Substitutions in a minibinder against the putative beta-lactamase HcpC

The target, the putative beta-lactamase HcpC from Neisseriaceae, presents a largely helical site where aromatic and aliphatic side chains lie among amides and acids. A binder must cover nonpolar surface there without stranding polar groups that would otherwise bond to water. All structures and outcomes below are computed by a structural model, and remain plausible but unverified by experiment.

Target sequence: MTTETQETGLAAYLNGDFATALAEWTKLAEEGNAQAFHNLAILYQNGEGVEQSDEKAIEWCEKAAEAGVIKAQTHLGFLLLQDGQPEKAATWFTQSAEEGDVDAQFQLGMMYHMGEGVAQDNEEAADWFEAAALQNHSDAQFNLGVLYAQGQRFHHARHWWQKAAELSNESAQDALAQLDEAGV

Starting binder, 65 residues: MLKDMTPKEKFEYEKEQFEKLGPKGFMEKIMGSSDVDNLSDEEYEKAVKLQSIVFKIVEKNFYRR

Modelled complex:
């Protein structure tokens, strides 16, 4: 069974034909297509073919997230942060992070480190940064190294900073240079 | 009023303690004086440099401007 209607809407979107993308994805959404819910959220977020609306972007993104679209769960997390709802954002990031979404894992690590939407907890932050770091997320590798360094575990910090530096992470390169300059 | 410090508040507090107590006094506070006294001069110098580097890295990447 082909998914030509989804491909048609995407092709229209990529060509800037937002009216056609809207029409195609609206039909799929009426049929319960969860990816179409997410695509409609993107149209409303950007005002493409529709009047821009953060409220409608959240509503459509939530329908996609509730239907199990992992990227929509992560996307909804970011929309909720921008809307000033960090506690709800953390709930949605947790769901997608548990499914392996690396951006959600990194963001959840940041939220635990800062106490945004959750009680501050550097052990929890380190666990989520490590999940993202194992997926080669270089900012997570850098931040995990920072947490190790704050805990006086400098061999672990250097290990993760070296991995991040291999991925051209500039903060990790700078951190390693500072250690080297100080003769450490 | 005592509440859980934010990460920034905790960082500024620790930086202030490092400045007030000096490197030795701060290290004694976080490690215990007998642990500091058991370090060689070289180990002590390395620990102080590492703590200073941690403050710089954290400030630059999380709390600057």
């Amino acid at each position: 069974m082909t998914t030509e209607t989804q491909e048609t809407g995407l092709a229209a979107y990529l060509n800037g034909d937002f009216a056609t993308a809207l029409a195609e994805w609206t039909k799929l959404a009426e049929e319960g297509n969860a990816q179409a819910f997410h695509n409609l959220a993107i149209l409303y977020q950007n005002g493409e073919g529709v009047e821009q609306s953060d409220e409608k972007a959240i509503e459509w993104c939530e329908k996609a997230a509730e239907a199990g679209v992992i990227k929509a769960q992560t996307h909804l997390g970011f929309l909720l942060l921008q809307d000033g709802q960090p506690e709800k954002a953390a709930t949605w990031f947790t769901q997608s992070a548990e499914e392996g979404d690396v951006d959600a894992q990194f963001q959840l690590g940041m939220m635990y480190h800062m106490g945004e939407g959750v009680a501050q907890d550097n052990e929890e932050a380190a666990d989520w940064f490590e999940a993202a770091a194992l997926q080669n997320h270089s900012d997570a590798q850098f931040n995990l190294g920072v947490l190790y360094a704050q805990g006086q575990r400098f061999h672990h910090a250097r290990h993760w900073w070296q991995k991040a530096a291999e991925l051209s992470n500039e903060s990790a390169q700078d951190a390693l240079a500072q250690l080297d300059e100080a003769g450490v | 009023m005592l509440k859980d410090m934010t990460p920034k508040e905790k960082f500024e507090y620790e930086k202030e303690q490092f400045e007030k107590l000096g490197p030795k006094g701060f290290m004694e506070k976080i490690m215990g004086s007998s642990d500091v006294d058991n370090l060689s001069d070289e180990e002590y110098e390395k620990a102080v440099k590492l703590q200073s580097i941690v403050f710089k890295i954290v400030e630059k990447n999380f709390y600057r401007r």

Each trial modifies the working design, the best so far, and is compared with it. Substitutions are always in the binder, and target residues are marked as such.

Trial 1. After P23→Y and F62→W, the binder is predicted to show a large gain in affinity over the starting design, which has no reliable placement on the target. W62, in helix 3, rests against target M110, H113, F129, N143 and V146, while Y23, in helix 2, only grazes target Q152. The broad indole ring plausibly anchors the binder on this mixed surface, although the two effects are not separated. Both substitutions enter the working design.

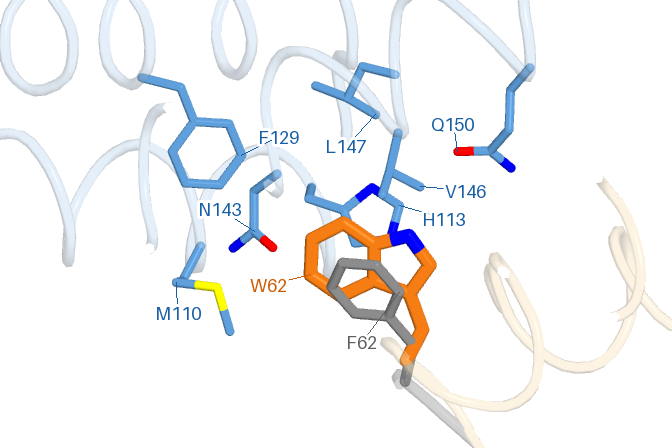
F62→W near target M110, H113, F129, N143 and V146, with the old side chain gray, the new one orange and target residues blue. Each close-up shows one of several predicted models, with close polar atoms joined by dashes; a bond that most other predictions lack is treated as absent in the text.

Trial 2. Under E14→A and L50→F, the predicted interface becomes much weaker. Beforehand, L50 in helix 3 lies against target F154, and E14 in helix 1 makes no lasting contact with the target. The variant has no dependable binding geometry, so contacts cannot show which substitution is responsible. Neither is kept.

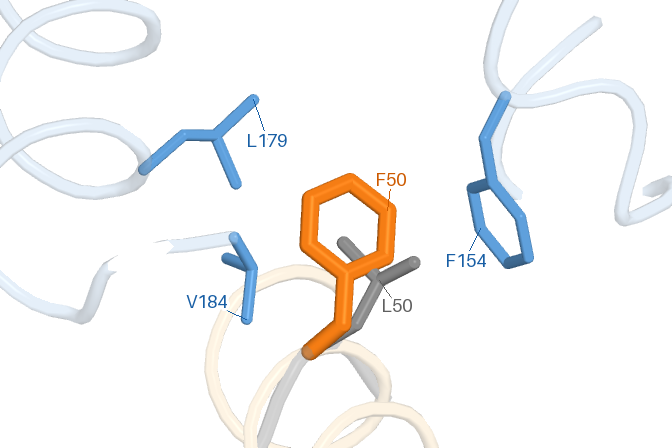
L50→F near target F154, L179 and V184, with the variant superimposed on the earlier design's pose.

Trial 3. The model says that Y23→F and M31→V greatly weaken the interface. Both helix 2 positions lose touch with target Q152, as does binder M27, while binder I53 and W62 part from target L179 and M110, respectively. Removing the tyrosine hydroxyl and shortening the flexible methionine may leave helix 2 less able to reach the glutamine. The working design stays as it is.

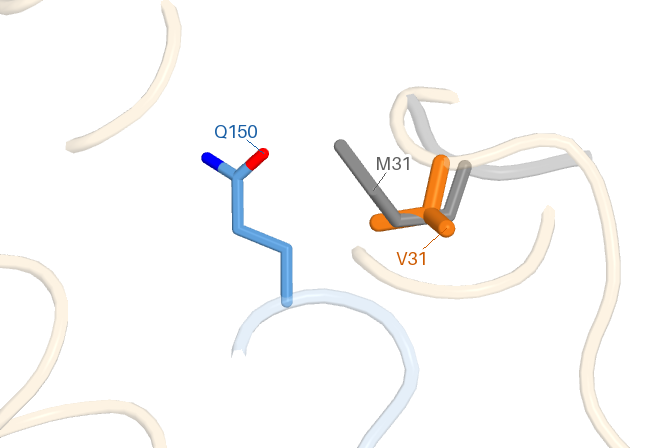
M31→V near target Q150, with the old binder superimposed on the new pose.

Trial 4. Following K46→L and N61→Y, both in helix 3, the complex shows essentially unchanged predicted binding. L46 meets target V184 just as the lysine does. N61 touches target F142 and hydrogen-bonds to target N143; Y61 retains F142, reaches target S171 and bonds to target D174 instead. Elsewhere, binder W62 gains target L147 and a bond to N143 but loses target M110 and F129, so gains and losses may cancel. The pair is not adopted.

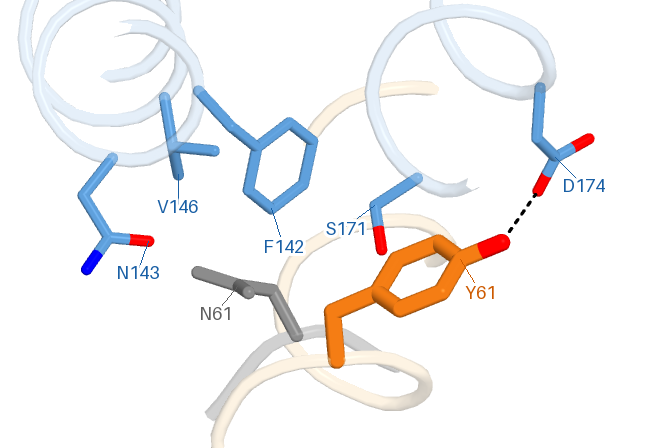
N61→Y among target F142, N143, V146, S171 and D174.

Trial 5. If we introduce K10→Q, L50→F and S52→E, the prediction is tighter binding. F50 extends the leucine's contact with target F154 to target W161 and L179, a nonpolar cluster suited to an aromatic ring. Q10 gives up a marginal contact with target Q120, and position 52 has no persistent partner before or after. F50 is the likeliest contributor, which would implicate E14→A in trial 2, but neither inference is tested in isolation. All three substitutions are carried forward.

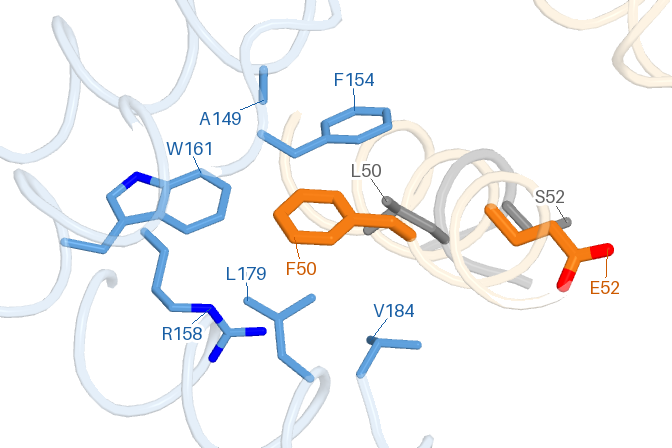
L50→F and S52→E, with target F154, R158, W161, L179 and V184.

Trial 6. After K56→R and N61→Y, the binder is expected to gain affinity over the working design. In helix 3, R56 turns a faint contact with target Q178 into a hydrogen bond, consistent with the reach of its guanidinium group. Y61 replaces the asparagine's bond, here to target S171, with one to target D174, and lies against target F142 and S171. Because N61→Y also occurs in the neutral trial 4, the benefit may depend on its companions. Both substitutions are retained.

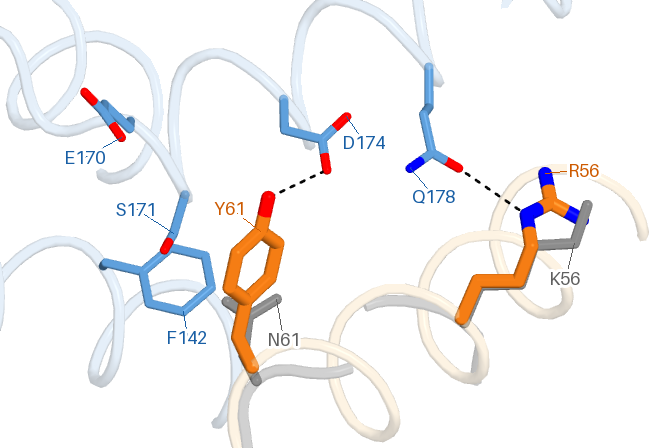
N61→Y and K56→R, with target F142, S171, D174 and Q178.

Trial 7. Under M27→H and Y63→N, the modelled interface becomes far weaker, and the binder loses its defined position. In the working design, M27 in helix 2 leans on target Q152, and Y63, in the loop after helix 3, hydrogen-bonds to target H113. Histidine is less pliable than methionine, and asparagine may be too short to replace the tyrosine's bond. Both are discarded.

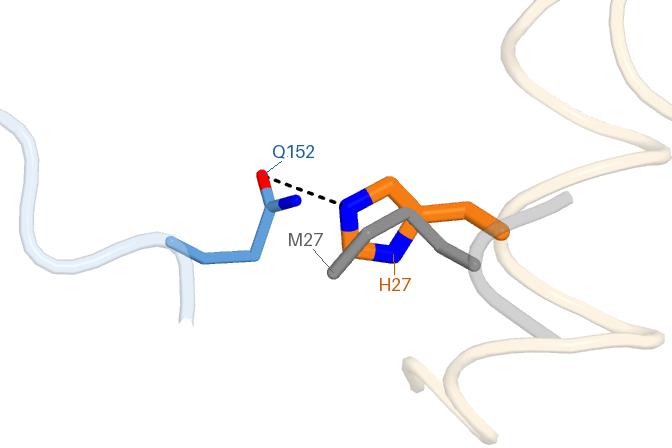
M27→H beside target Q152.

Trial 8. The model says that F50→V, V54→I and K60→L, all in helix 3, severely weaken the interface, leaving no credible placement. Beforehand, F50 covers target F154, W161, L179 and V184, V54 sits against target A149, and K60 forms a salt bridge with target D174. Lost nonpolar coverage, crowding near the alanine and removal of the charge could each contribute. None is kept.

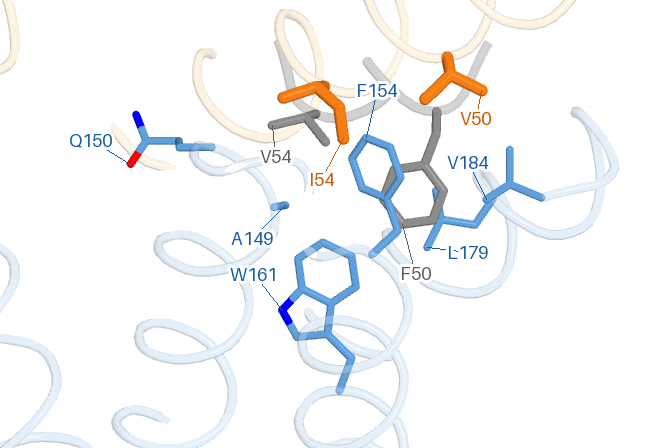
F50→V and V54→I, with target A149, F154, W161, L179 and V184.

Trial 9. Following M31→W, Q51→K and K60→L, the complex shows sharply impaired predicted binding and no reliable geometry. The substitutions remove M31's light contact with target Q150 and Q152, the Q51 amide in helix 3 that bonds to Q152, and the K60 charge paired with target D174. The recurrence of K60→L suggests that the salt bridge matters, without establishing it. The working design is unchanged.

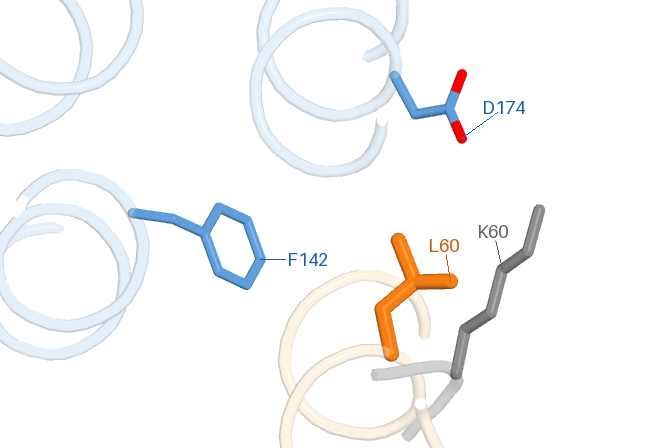
K60→L near target F142 and D174.

Trial 10. If we introduce K46→A, Q51→M and I53→T along helix 3, the model gives much looser binding. A46 scarcely reaches target V184, which the lysine's long chain contacts. M51 trades the hydrogen bond to target Q152 for contact with target F154. T53 still meets target Q178 and L179, but offers less hydrocarbon than isoleucine. The new nonpolar contact apparently fails to offset these losses, and the variant is set aside.

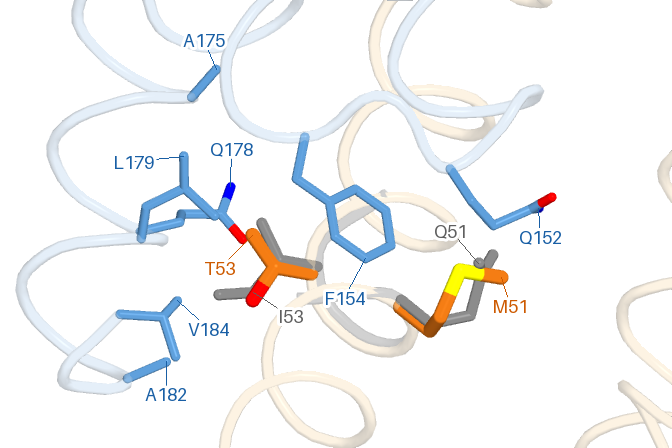
I53→T and Q51→M, with target Q152, F154, Q178 and L179.

Trial 11. After F50→L and Y61→T, the binder shows a large predicted loss in affinity. L50 keeps target F154 and V184 but no longer reaches target W161 or L179. T61 keeps only target F142, losing target S171 and the bond to target D174. Binder V54 and I57 pick up other contacts, yet these seem a poor replacement for the two rings. Neither substitution is retained.

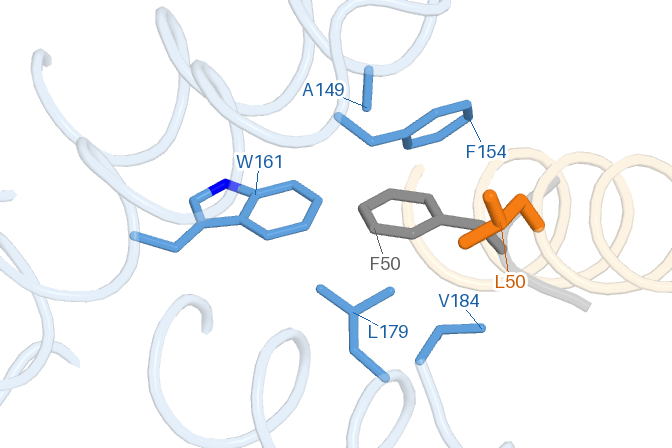
F50→L among target F154, W161, L179 and V184.

Trial 12. Under F50→V and Q51→I, the computed interface becomes much weaker. Like leucine, V50 falls short of target W161 and L179. I51 has no polar side-chain group and only brushes target Q152, whose hydrogen bond with binder Y23 also disappears. The variant thus gives up both nonpolar coverage and polar pairing, and is dropped.

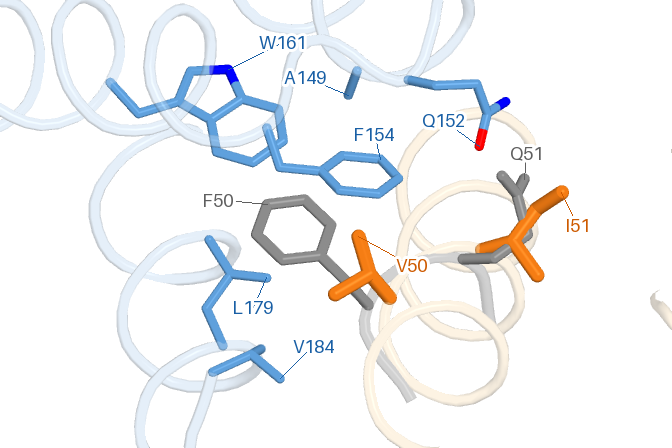
F50→V and Q51→I, with target Q152, F154, W161 and L179.

Trial 13. The model says that M27→I and Y61→R greatly weaken the interface, and it finds no convincing bound arrangement. Branched isoleucine may not follow methionine's path to target Q152. Arginine could in principle pair with target D174, but lacks the aromatic ring that Y61 lays against target F142. Their shares of the loss are unresolved, and neither is adopted.

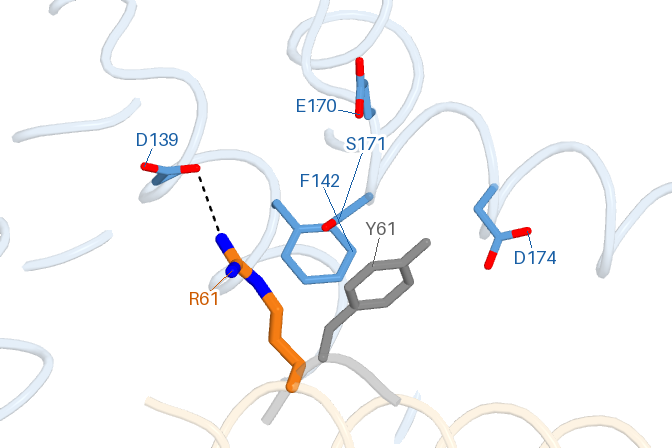
Y61→R near target D139, F142, E170, S171 and D174.

Trial 14. Following F50→Y and R56→S, the complex shows strongly impaired predicted binding. Y50 retains target F154, L179 and V184 but loses target W161, perhaps because its hydroxyl is poorly accommodated in the nonpolar cluster. The short S56 makes only slight contact with target Q178 and forfeits the hydrogen bond. The working design keeps F50 and R56.

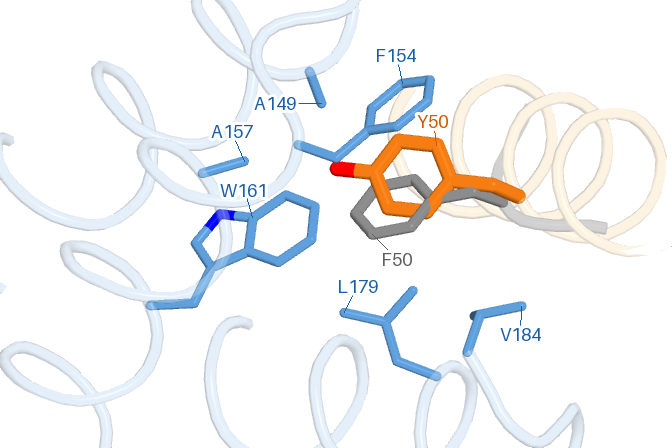
F50→Y among target F154, W161, L179 and V184.

Trial 15. If we introduce M1→H and K49→M, the expected result is far looser binding. Position 1, at the N-terminus, has no stable target contact in either form, and M49 in helix 3 meets target V184 as the lysine does. Binder F50 loses target W161, but the contacts do not readily explain so large an effect. The pair is not kept.

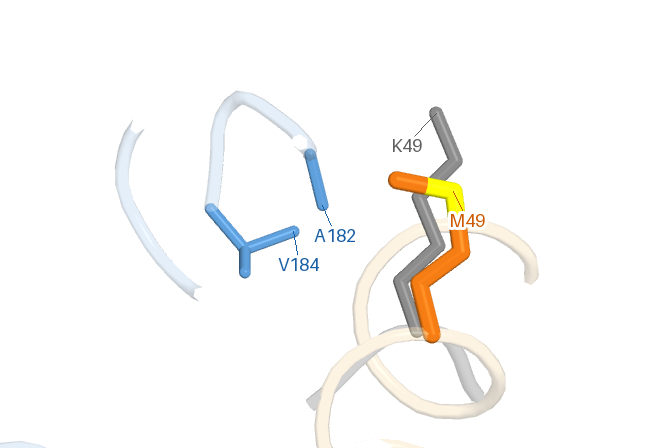
K49→M beside target A182 and V184.

The best design overall comes from trial 6 and carries K10→Q, P23→Y, L50→F, S52→E, K56→R, N61→Y and F62→W. Its interface is modelled with confidence, and its predicted binding is far better than that of the starting design.

Final binder: MLKDMTPKEQFEYEKEQFEKLGYKGFMEKIMGSSDVDNLSDEEYEKAVKFQEIVFRIVEKYWYRR

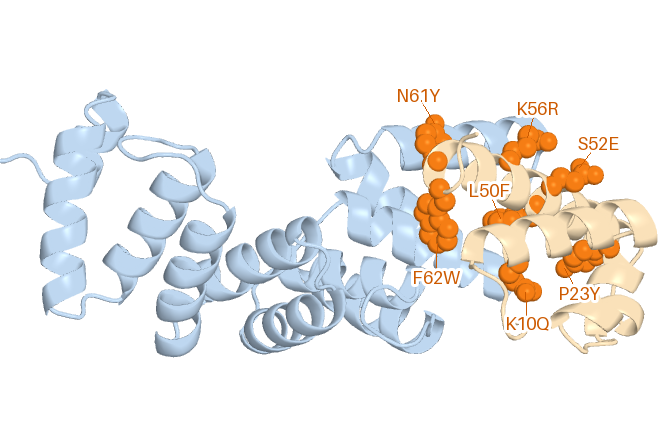
The final complex, with the target pale blue, the binder pale orange and side chains that differ from the start as orange spheres.

The predictions favor a binder whose third helix carries most of the interface through aromatic side chains. These are phenylalanine at 50 for target F154, W161, L179 and V184; tyrosine at 61 for target F142 and D174; and tryptophan at 62 for target H113, N143, V146 and L147. Aliphatic I53, V54 and I57 fill the space between them, and binder K46 and K49 lie against target V184.

The favored polar pairings are binder Y23 and Q51 with target Q152, R56 with target Q178, K60 with target D174, and Y63 with target H113. Flexible methionines at 27 and 31 also appear to suit the surface near Q152.

The predictions disfavor variants that shrink F50 or add a hydroxyl to it, remove the ring at 61, or exchange these polar partners for short or purely nonpolar side chains. Every trial combines substitutions, so each preference remains an inference about the individual position.